Biochemist: The target is the IDEAL domain-containing protein from Salinicoccus.

Target sequence: MNMTKYRKDFIDYILFNYEFDDRVAVWILNFIKSHPTVSRNVVFRDEGTVDRKLRISDSGSASPTLLFEKGNTVTVDGEVIFHELNMNQEHTLFLHFNLSRHDARYQKMKSLETDMDSTLEQMGQEAVIRQIDEALDAKDHKRFIRLTEYLNQIK

Starting binder sequence: DEEKFDKAQKLREEFLKKFKKLFKEMKKAIKKAKNPKERRKIRKKTFEKMLKLFKDFKKKRKKISGDDNSDEFLDALKQILKALKA

Backbone model:
Amino acid sequence: MNMTKYRKDFIDYILFNYEFDDRVAVWILNFIKSHPTVSRNVVFRDEGTVDRKLRISDSGSASPTLLFEKGNTVTVDGEVIFHELNMNQEHTLFLHFNLSRHDARYQKMKSLETDMDSTLEQMGQEAVIRQIDEALDAKDHKRFIRLTEYLNQIK
Amino acid sequence: DEEKFDKAQKLREEFLKKFKKLFKEMKKAIKKAKNPKERRKIRKKTFEKMLKLFKDFKKKRKKISGDDNSDEFLDALKQILKALKA
Repeated sequence: MNMTKYRKDFIDYILFNYEFDDRVAVWILNFIKSHPTVSRNVVFRDEGTVDRKLRISDSGSASPTLLFEKGNTVTVDGEVIFHELNMNQEHTLFLHFNLSRHDARYQKMKSLETDMDSTLEQMGQEAVIRQIDEALDAKDHKRFIRLTEYLNQIK
Repeated sequence: DEEKFDKAQKLREEFLKKFKKLFKEMKKAIKKAKNPKERRKIRKKTFEKMLKLFKDFKKKRKKISGDDNSDEFLDALKQILKALKA
């Protein structure tokens, strides 16, 4: 399963509208965009403390082009980063663009992805709550306990 | 190209706004429900509306983006809606 066209078009927009000092950043973005497994595990969210984050900075930002953080490891080495992405394809990758100017499309992209994720989480909790209501109606005490414990774990 | 991206972004925003509105309205109605049978009716009605909204969004997305059915948000949402129906 490839990355959605919406997300691919966004990466193409970044590549077209911003310049990067290190050509390896362009290679990594094209790898992320085109790889069937890596592409579906990307999250365009950088808020809060997250693990396994790749920051990509454009030329105008005065920051290192690449910065990768995973656990206690921090690296700017493009070849090391590429190898990590290739070896850990199934893991969530938080992708952060550090851009030299305000970009309304990027801000909207991040906001929508966060809002979609939050909506899915709330809908999932509601599905469990509905099943708890069913267990109560059926007087199924074992199912009620199991579902209540599960809800507490995912809250 | 940029016009298509902006249309896709706007479509996602509109879908999510409508979806969240249905979800909020359902939660408010459930608080006012007198018994579990009423709550079940409210959930069922709401999820049927959400399923219609999902199908309409998928159709409009296909017109803008072509045959891209690999959307992890939509896949996860579809699984949740199926679970709520069962």

Structural biologist: Nothing here is measured in a lab: the structures are computed, and each effect is judged from the predicted interface.

Biochemist: The first trial puts p.Ser70Gln, p.Asp71Tyr and p.Phe73Val into the binder. How does binding compare with the starting baseline?

Structural biologist: It is predicted to be far weaker. Loop residues Ser70 and Asp71 originally meet the target's N-terminus, while Phe73, in helix 3, covers target Met116 and Leu120. Valine may leave that greasy patch underfilled, but the variant cannot be placed reliably.

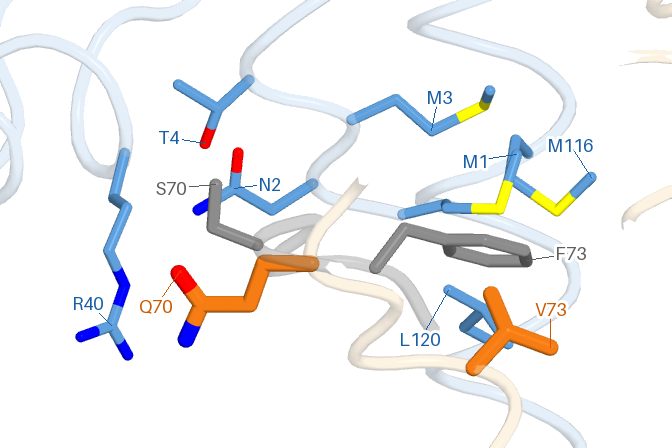
Close-up of p.Ser70Gln and p.Phe73Val with target Met1, Asn2, Met116 and Leu120, showing old side chains gray, new ones orange and target residues blue. Throughout, dashed lines are the polar contacts of just the one model drawn; the text counts only contacts that most of the models share.

Biochemist: Are p.Glu13Asn, p.Lys20Thr and p.Ala86Gly neutral together?

Structural biologist: No, they are predicted to be very detrimental, leaving no trustworthy pose. In helix 1, Glu13 and Lys20 form salt bridges with target Lys108 and Asp115, which short, uncharged replacements cannot reproduce. Terminal Ala86 only grazes the target.

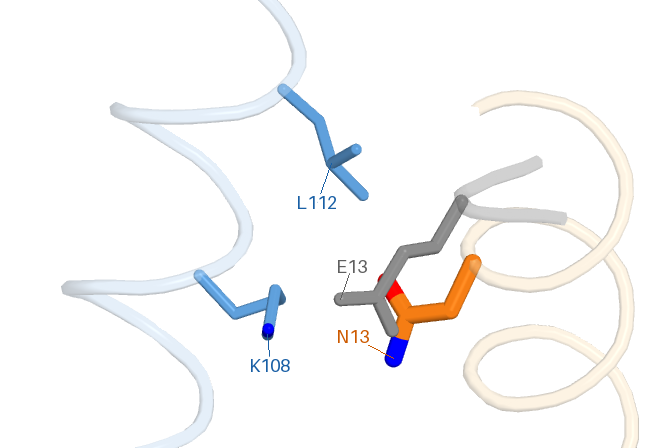
p.Glu13Asn laid onto the earlier pose, with target Lys108 and Leu112.

Biochemist: Is complex formation favoured or disfavoured by p.Phe5Lys with p.Ile80Gly?

Structural biologist: Strongly disfavoured in the model, which finds no convincing arrangement. Phe5, in helix 1, nestles against target Tyr6, Phe10 and Arg105; Ile80, in helix 3, against Leu120 and Met123. Lysine brings charge into a largely nonpolar contact, while glycine removes a side chain and tends to loosen helices.

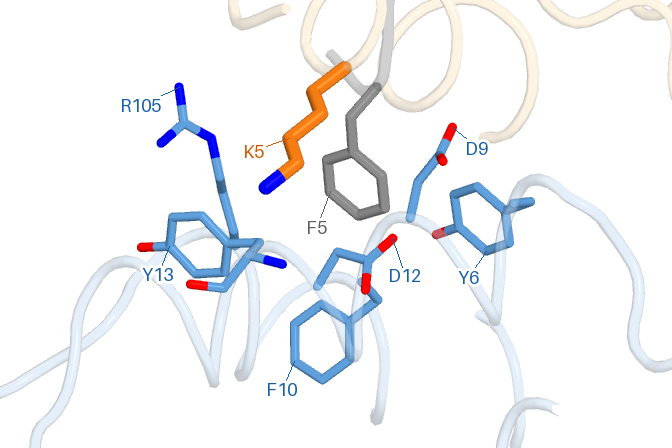
p.Phe5Lys laid onto the earlier pose, with target Tyr6, Phe10 and Arg105.

Biochemist: Is p.Gln9Met with p.Phe23Leu deleterious?

Structural biologist: Yes, binding is predicted to weaken. Both sit in helix 1. Met9 trades glutamine's hydrogen bonds to target Tyr6 and the Arg105 backbone for nonpolar contact with Met109 and Leu112. Leu23 keeps target Gln122 but loses Met123 and Glu126. The binder's Arg39 also loses a salt bridge, so the cause is hard to localise.

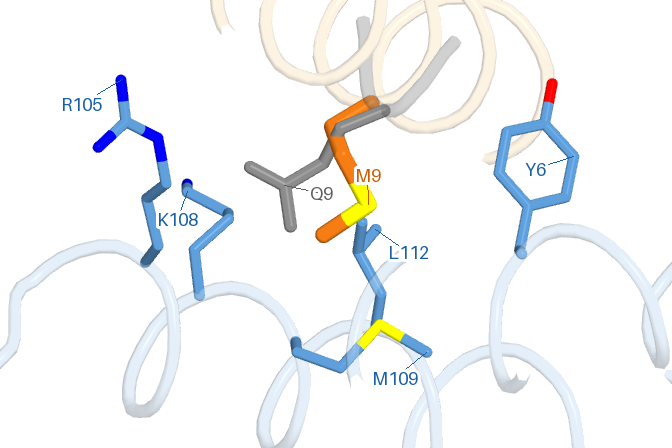
p.Gln9Met with target Tyr6, Arg105, Met109 and Leu112.

Biochemist: How does a variant with p.Phe23Leu and p.Pro36Leu bind?

Structural biologist: More tightly than the baseline, by prediction, so both are carried forward. Leu23 now holds target Gln122 and Met123. In helix 2, Pro36 touches only target Asp137, whereas leucine also reaches Asp133 and Leu136. That extra coverage plausibly helps, though neither mutation is tested alone.

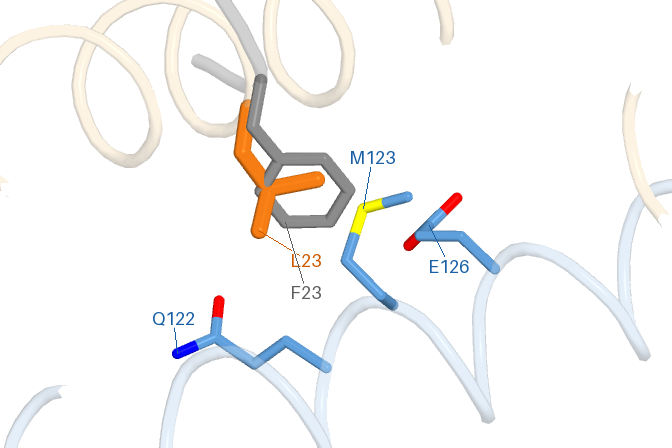
p.Phe23Leu with target Gln122, Met123 and Glu126.

Biochemist: Is the combination of p.Gln9Arg, p.Arg43Val and p.Ala76Met neutral?

Structural biologist: No, the predicted loss is large, with no dependable pose. Arg9 would put positive charge near target Arg105 and Lys108. Val43, in helix 2, cannot keep arginine's salt bridge to target Asp133, and Met76, in helix 3, might crowd target Leu120 where alanine fits.

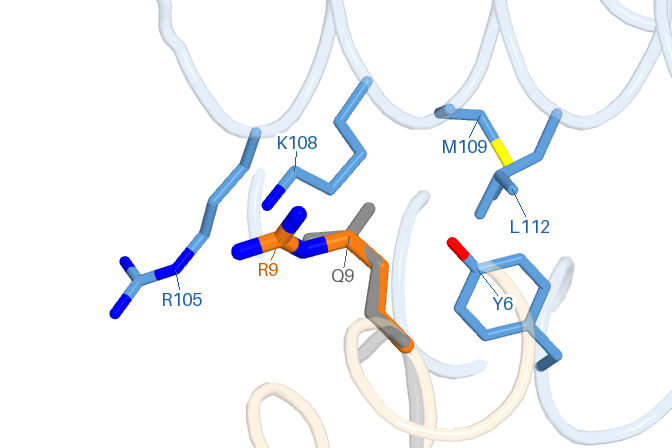
p.Gln9Arg laid onto the earlier pose, with target Tyr6, Arg105 and Lys108.

Biochemist: Do p.Gln9Met and p.Glu13Gln favour or disfavour the complex?

Structural biologist: They are predicted to disfavour it. Met9 touches target Tyr6, Lys108 and Met109 without glutamine's hydrogen bonds, while Gln13 gives up the Lys108 salt bridge and only brushes Lys108 and Leu112. Here, the new packing may not repay the lost polar contacts.

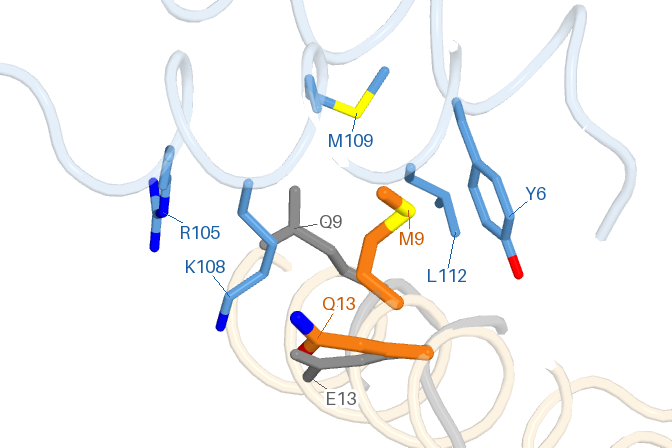
p.Gln9Met and p.Glu13Gln with target Tyr6, Lys108, Met109 and Leu112.

Biochemist: Is p.Met50Glu with p.Ala83Glu deleterious?

Structural biologist: Yes, severely so in the prediction, and the binder's placement becomes uncertain. Met50, in helix 2, rests on target Met123, where burying a carboxylate would probably be costly. Ala83, in helix 3, hydrogen-bonds to target Arg130 through its backbone, which requires no acidic side chain.

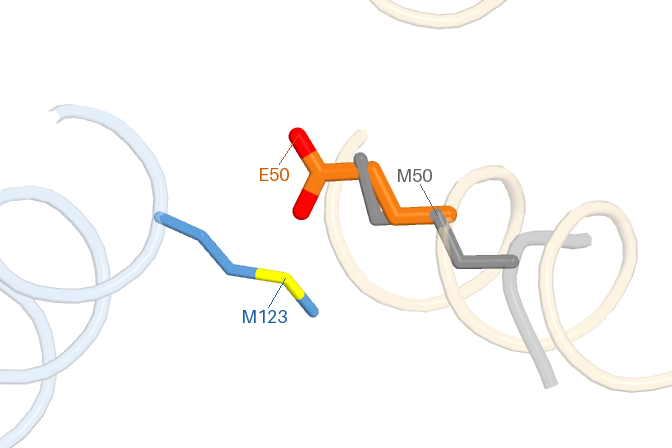
p.Met50Glu with target Met123.

Biochemist: How does p.Phe5Ser with p.Leu77Tyr compare with the baseline?

Structural biologist: Predicted binding is much weaker, with no credible pose. Serine is too small to replace the ring against target Tyr6 and Phe10. Leu77, in helix 3, meets target Leu120, and tyrosine may be too bulky there.

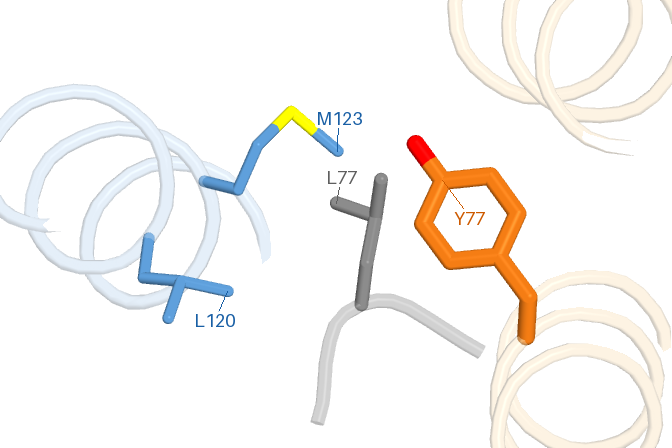
p.Leu77Tyr laid onto the earlier pose, with target Leu120 and Met123.

Biochemist: Are p.Glu13Gln, p.Lys27Arg and p.Ser65Tyr neutral as a set?

Structural biologist: No, they are predicted to be beneficial, and all join the baseline. In helix 1, Arg27 keeps lysine's hydrogen bond to target Gln122, adding one to Gln125 and a salt bridge to Glu126, as suits its broad guanidinium group. Tyr65, in helix 2, swaps serine's bond to the target Met1 backbone for packing against Lys5. Gln13 still touches target Lys108 and Leu112, so its former salt bridge seems dispensable here.

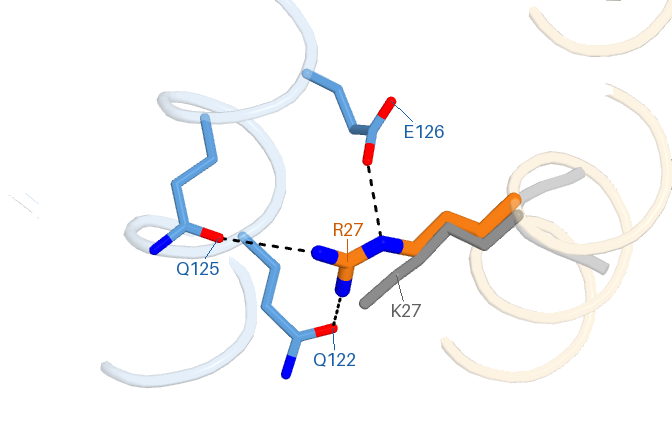
p.Lys27Arg with target Gln122, Gln125 and Glu126.

Biochemist: Is complex formation favoured or disfavoured by p.Arg39Asp with p.Asp75Asn?

Structural biologist: Heavily disfavoured, according to the model, which settles on no reliable pose. Arg39, in helix 2, pairs with target Asp133, so reversing its charge should turn attraction into repulsion. Asp75, in helix 3, hardly meets the target and seems the less likely cause.

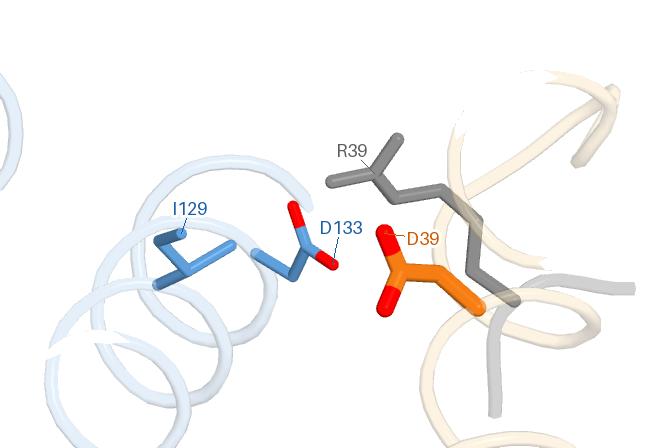
p.Arg39Asp laid onto the earlier pose, with target Ile129 and Asp133.

Biochemist: Is p.Glu72Trp with p.Leu84Arg deleterious?

Structural biologist: Yes, weaker binding is expected. Both lie in helix 3. Trp72 finds target Met3 and Leu120 but forfeits glutamate's salt bridge to Arg7. Leu84 touches target Glu126 and bonds to Arg130 through its backbone, whereas Arg84 makes no lasting contact, perhaps repelled by Arg130. The binder's Arg43 also loses its salt bridge.

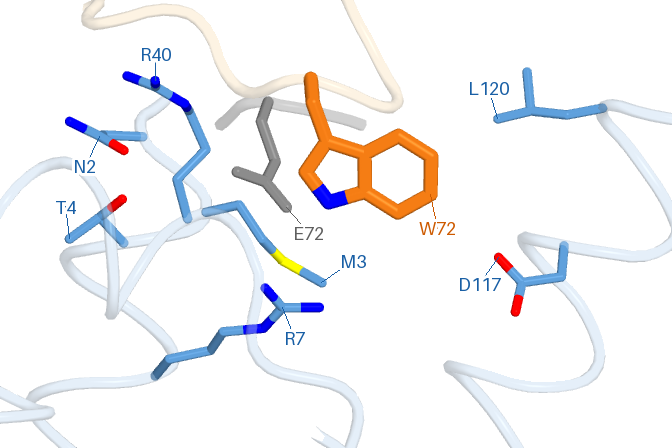
p.Glu72Trp with target Met3, Arg7 and Leu120.

Biochemist: How does the variant with p.Phe19Leu and p.Ile30Val bind?

Structural biologist: About as the baseline does, by prediction, so neither is kept. In helix 1, Leu19 covers target Thr119 and Met123 as phenylalanine does, suggesting the ring is unnecessary. Binder residue 30 stays clear of the target either way.

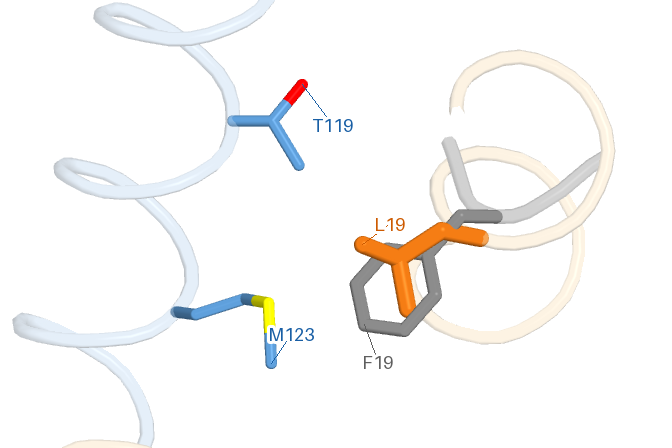
p.Phe19Leu with target Thr119 and Met123.

Biochemist: Is p.Arg27Leu with p.Asp71Gln a neutral change?

Structural biologist: No, it is predicted to be highly detrimental, and the pose becomes unreliable. Leucine cannot supply arginine's polar bonds to target Gln122, Gln125 and Glu126. The loop's Asp71, against target Thr4, may matter too, since it also changes in the first trial.

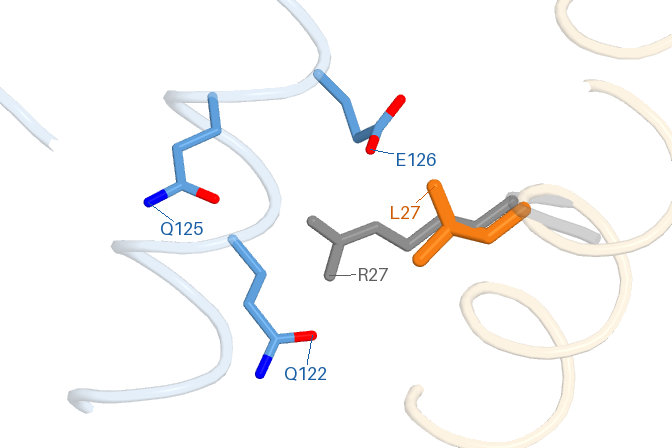
p.Arg27Leu laid onto the earlier pose, with target Gln122, Gln125 and Glu126.

Biochemist: Do p.Glu2Val and p.Gln9Met favour or disfavour the complex?

Structural biologist: They are predicted to favour it, and both enter the baseline. Val2, early in helix 1, still touches target Tyr13 and Arg105, without glutamate's polar bonds. Met9 exchanges its hydrogen bonds for packing across target Tyr6, Lys108, Met109 and Leu112, and binder Phe5 gains Met109. A continuous nonpolar patch may be the benefit. Since p.Gln9Met also appears in weaker variants, either its setting matters or p.Glu2Val drives the gain.

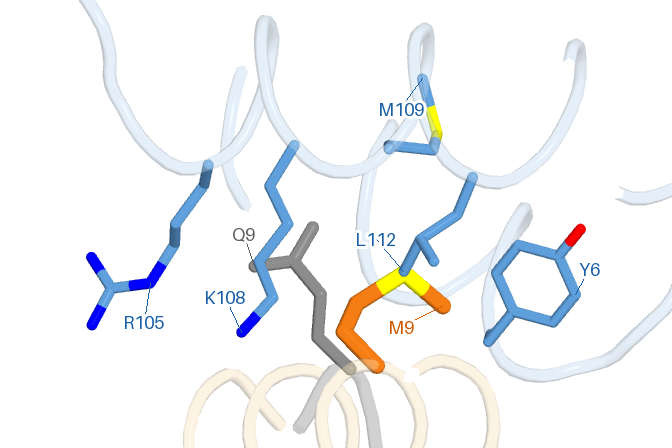
p.Gln9Met with target Tyr6, Lys108, Met109 and Leu112.

Biochemist: Is p.Leu16Phe with p.Phe54Val deleterious?

Structural biologist: Yes, in the model. Phe16, in helix 1, adds target Leu112 to leucine's contacts with Asp115 and Met116, but binder Gln13 and Leu23 lose contacts. Phe54, in helix 2, has no steady contact with the target, so shrinking it might disturb the binder's own packing. The contacts don't settle the cause.

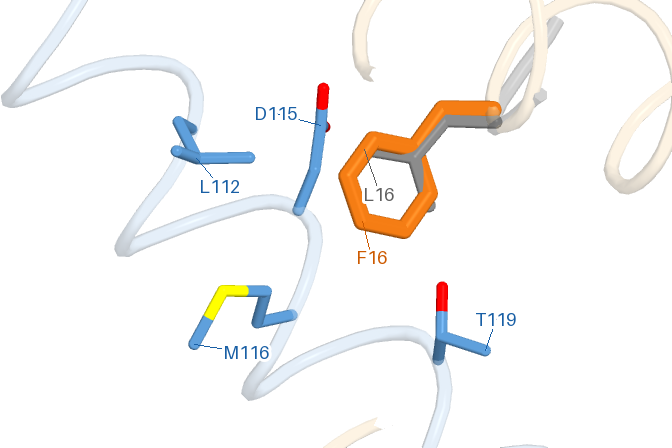
p.Leu16Phe with target Leu112, Asp115 and Met116.

Biochemist: How does p.Phe5Leu with p.Phe19His compare with the baseline?

Structural biologist: Predicted binding is about the same, and the baseline stands. Leu5 retains target Tyr6 and Phe10 while losing Arg105 and Met109; His19 retains Thr119 and Met123. Set beside the lysine and serine variants, this suggests position 5 needs nonpolar bulk more than a ring.

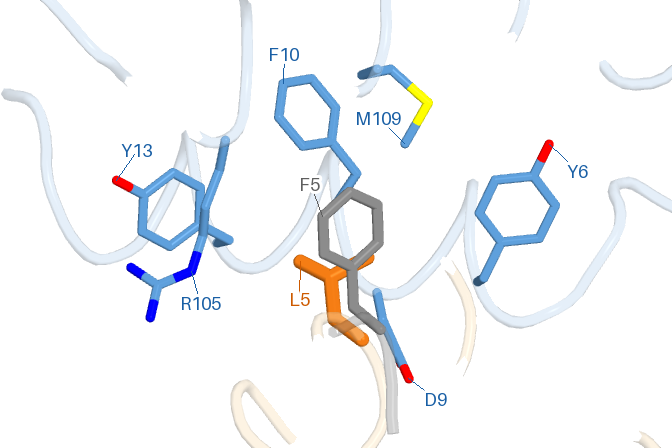
p.Phe5Leu with target Tyr6, Phe10, Arg105 and Met109.

Biochemist: Are p.Leu16Tyr and p.Arg43Ser neutral together?

Structural biologist: No, a large drop in binding is predicted. Tyr16 touches the same target residues as Phe16 does, while Ser43 loses arginine's contact with target Arg130 and salt bridge to Asp133. Both trials replacing Arg43 fare far worse, which implicates it without isolating it.

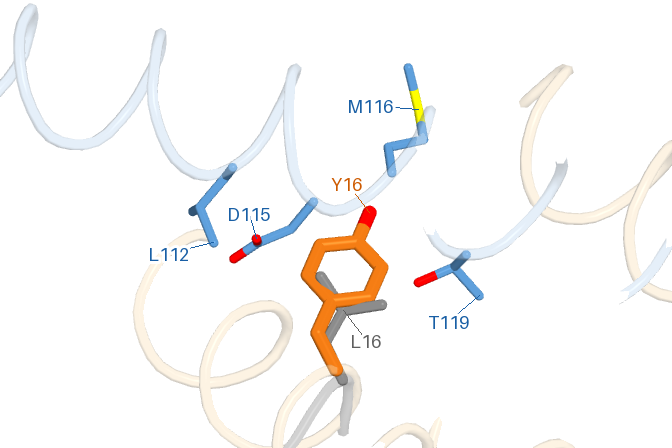
p.Leu16Tyr with target Leu112, Asp115 and Met116.

Biochemist: Which design is best overall?

Structural biologist: The one carrying p.Glu2Val, p.Gln9Met, p.Glu13Gln, p.Phe23Leu, p.Lys27Arg, p.Pro36Leu and p.Ser65Tyr. It is predicted to bind far better than the start, with a confidently modelled interface.

Final binder sequence: DVEKFDKAMKLRQEFLKKFKKLLKEMRKAIKKAKNLKERRKIRKKTFEKMLKLFKDFKKKRKKIYGDDNSDEFLDALKQILKALKA

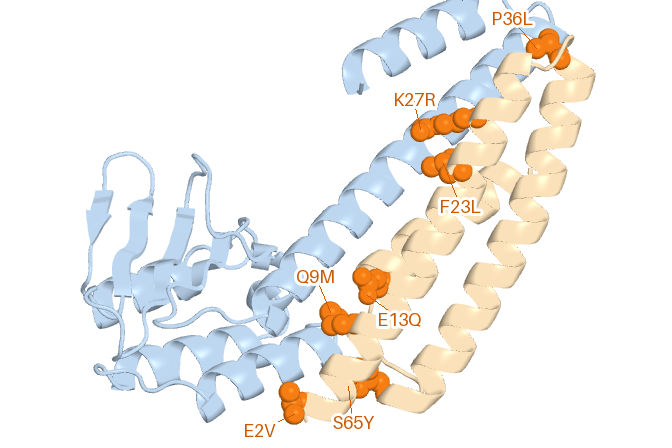
The whole final complex, with the target pale blue, the binder pale orange and side chains that differ from the start as orange spheres.

Biochemist: So what does this target want from a binder?

Structural biologist: The predictions favour nonpolar packing bordered by matched charges, though every trial combines mutations, so individual roles are inferred. Binder positions 5 and 9 suit hydrophobic side chains against target Tyr6, Phe10, Met109 and Leu112. Binder Leu16, Met50, Phe73, Leu77 and Ile80 cover the greasy stretch of target Met116, Leu120 and Met123, and Leu36 reaches target Leu136. Binder position 19 accepts phenylalanine, leucine or histidine.

Along the acidic edge, the predictions favour positive binder residues: Lys20 for target Asp115, Arg27 for Glu126, Arg39 and Arg43 for Asp133, and Arg40 for Asp137. They argue against removing or reversing those charges, putting charged or tiny residues into the nonpolar patches, adding bulk at binder positions 16, 76 or 77, and reworking the loop that meets the target's N-terminus.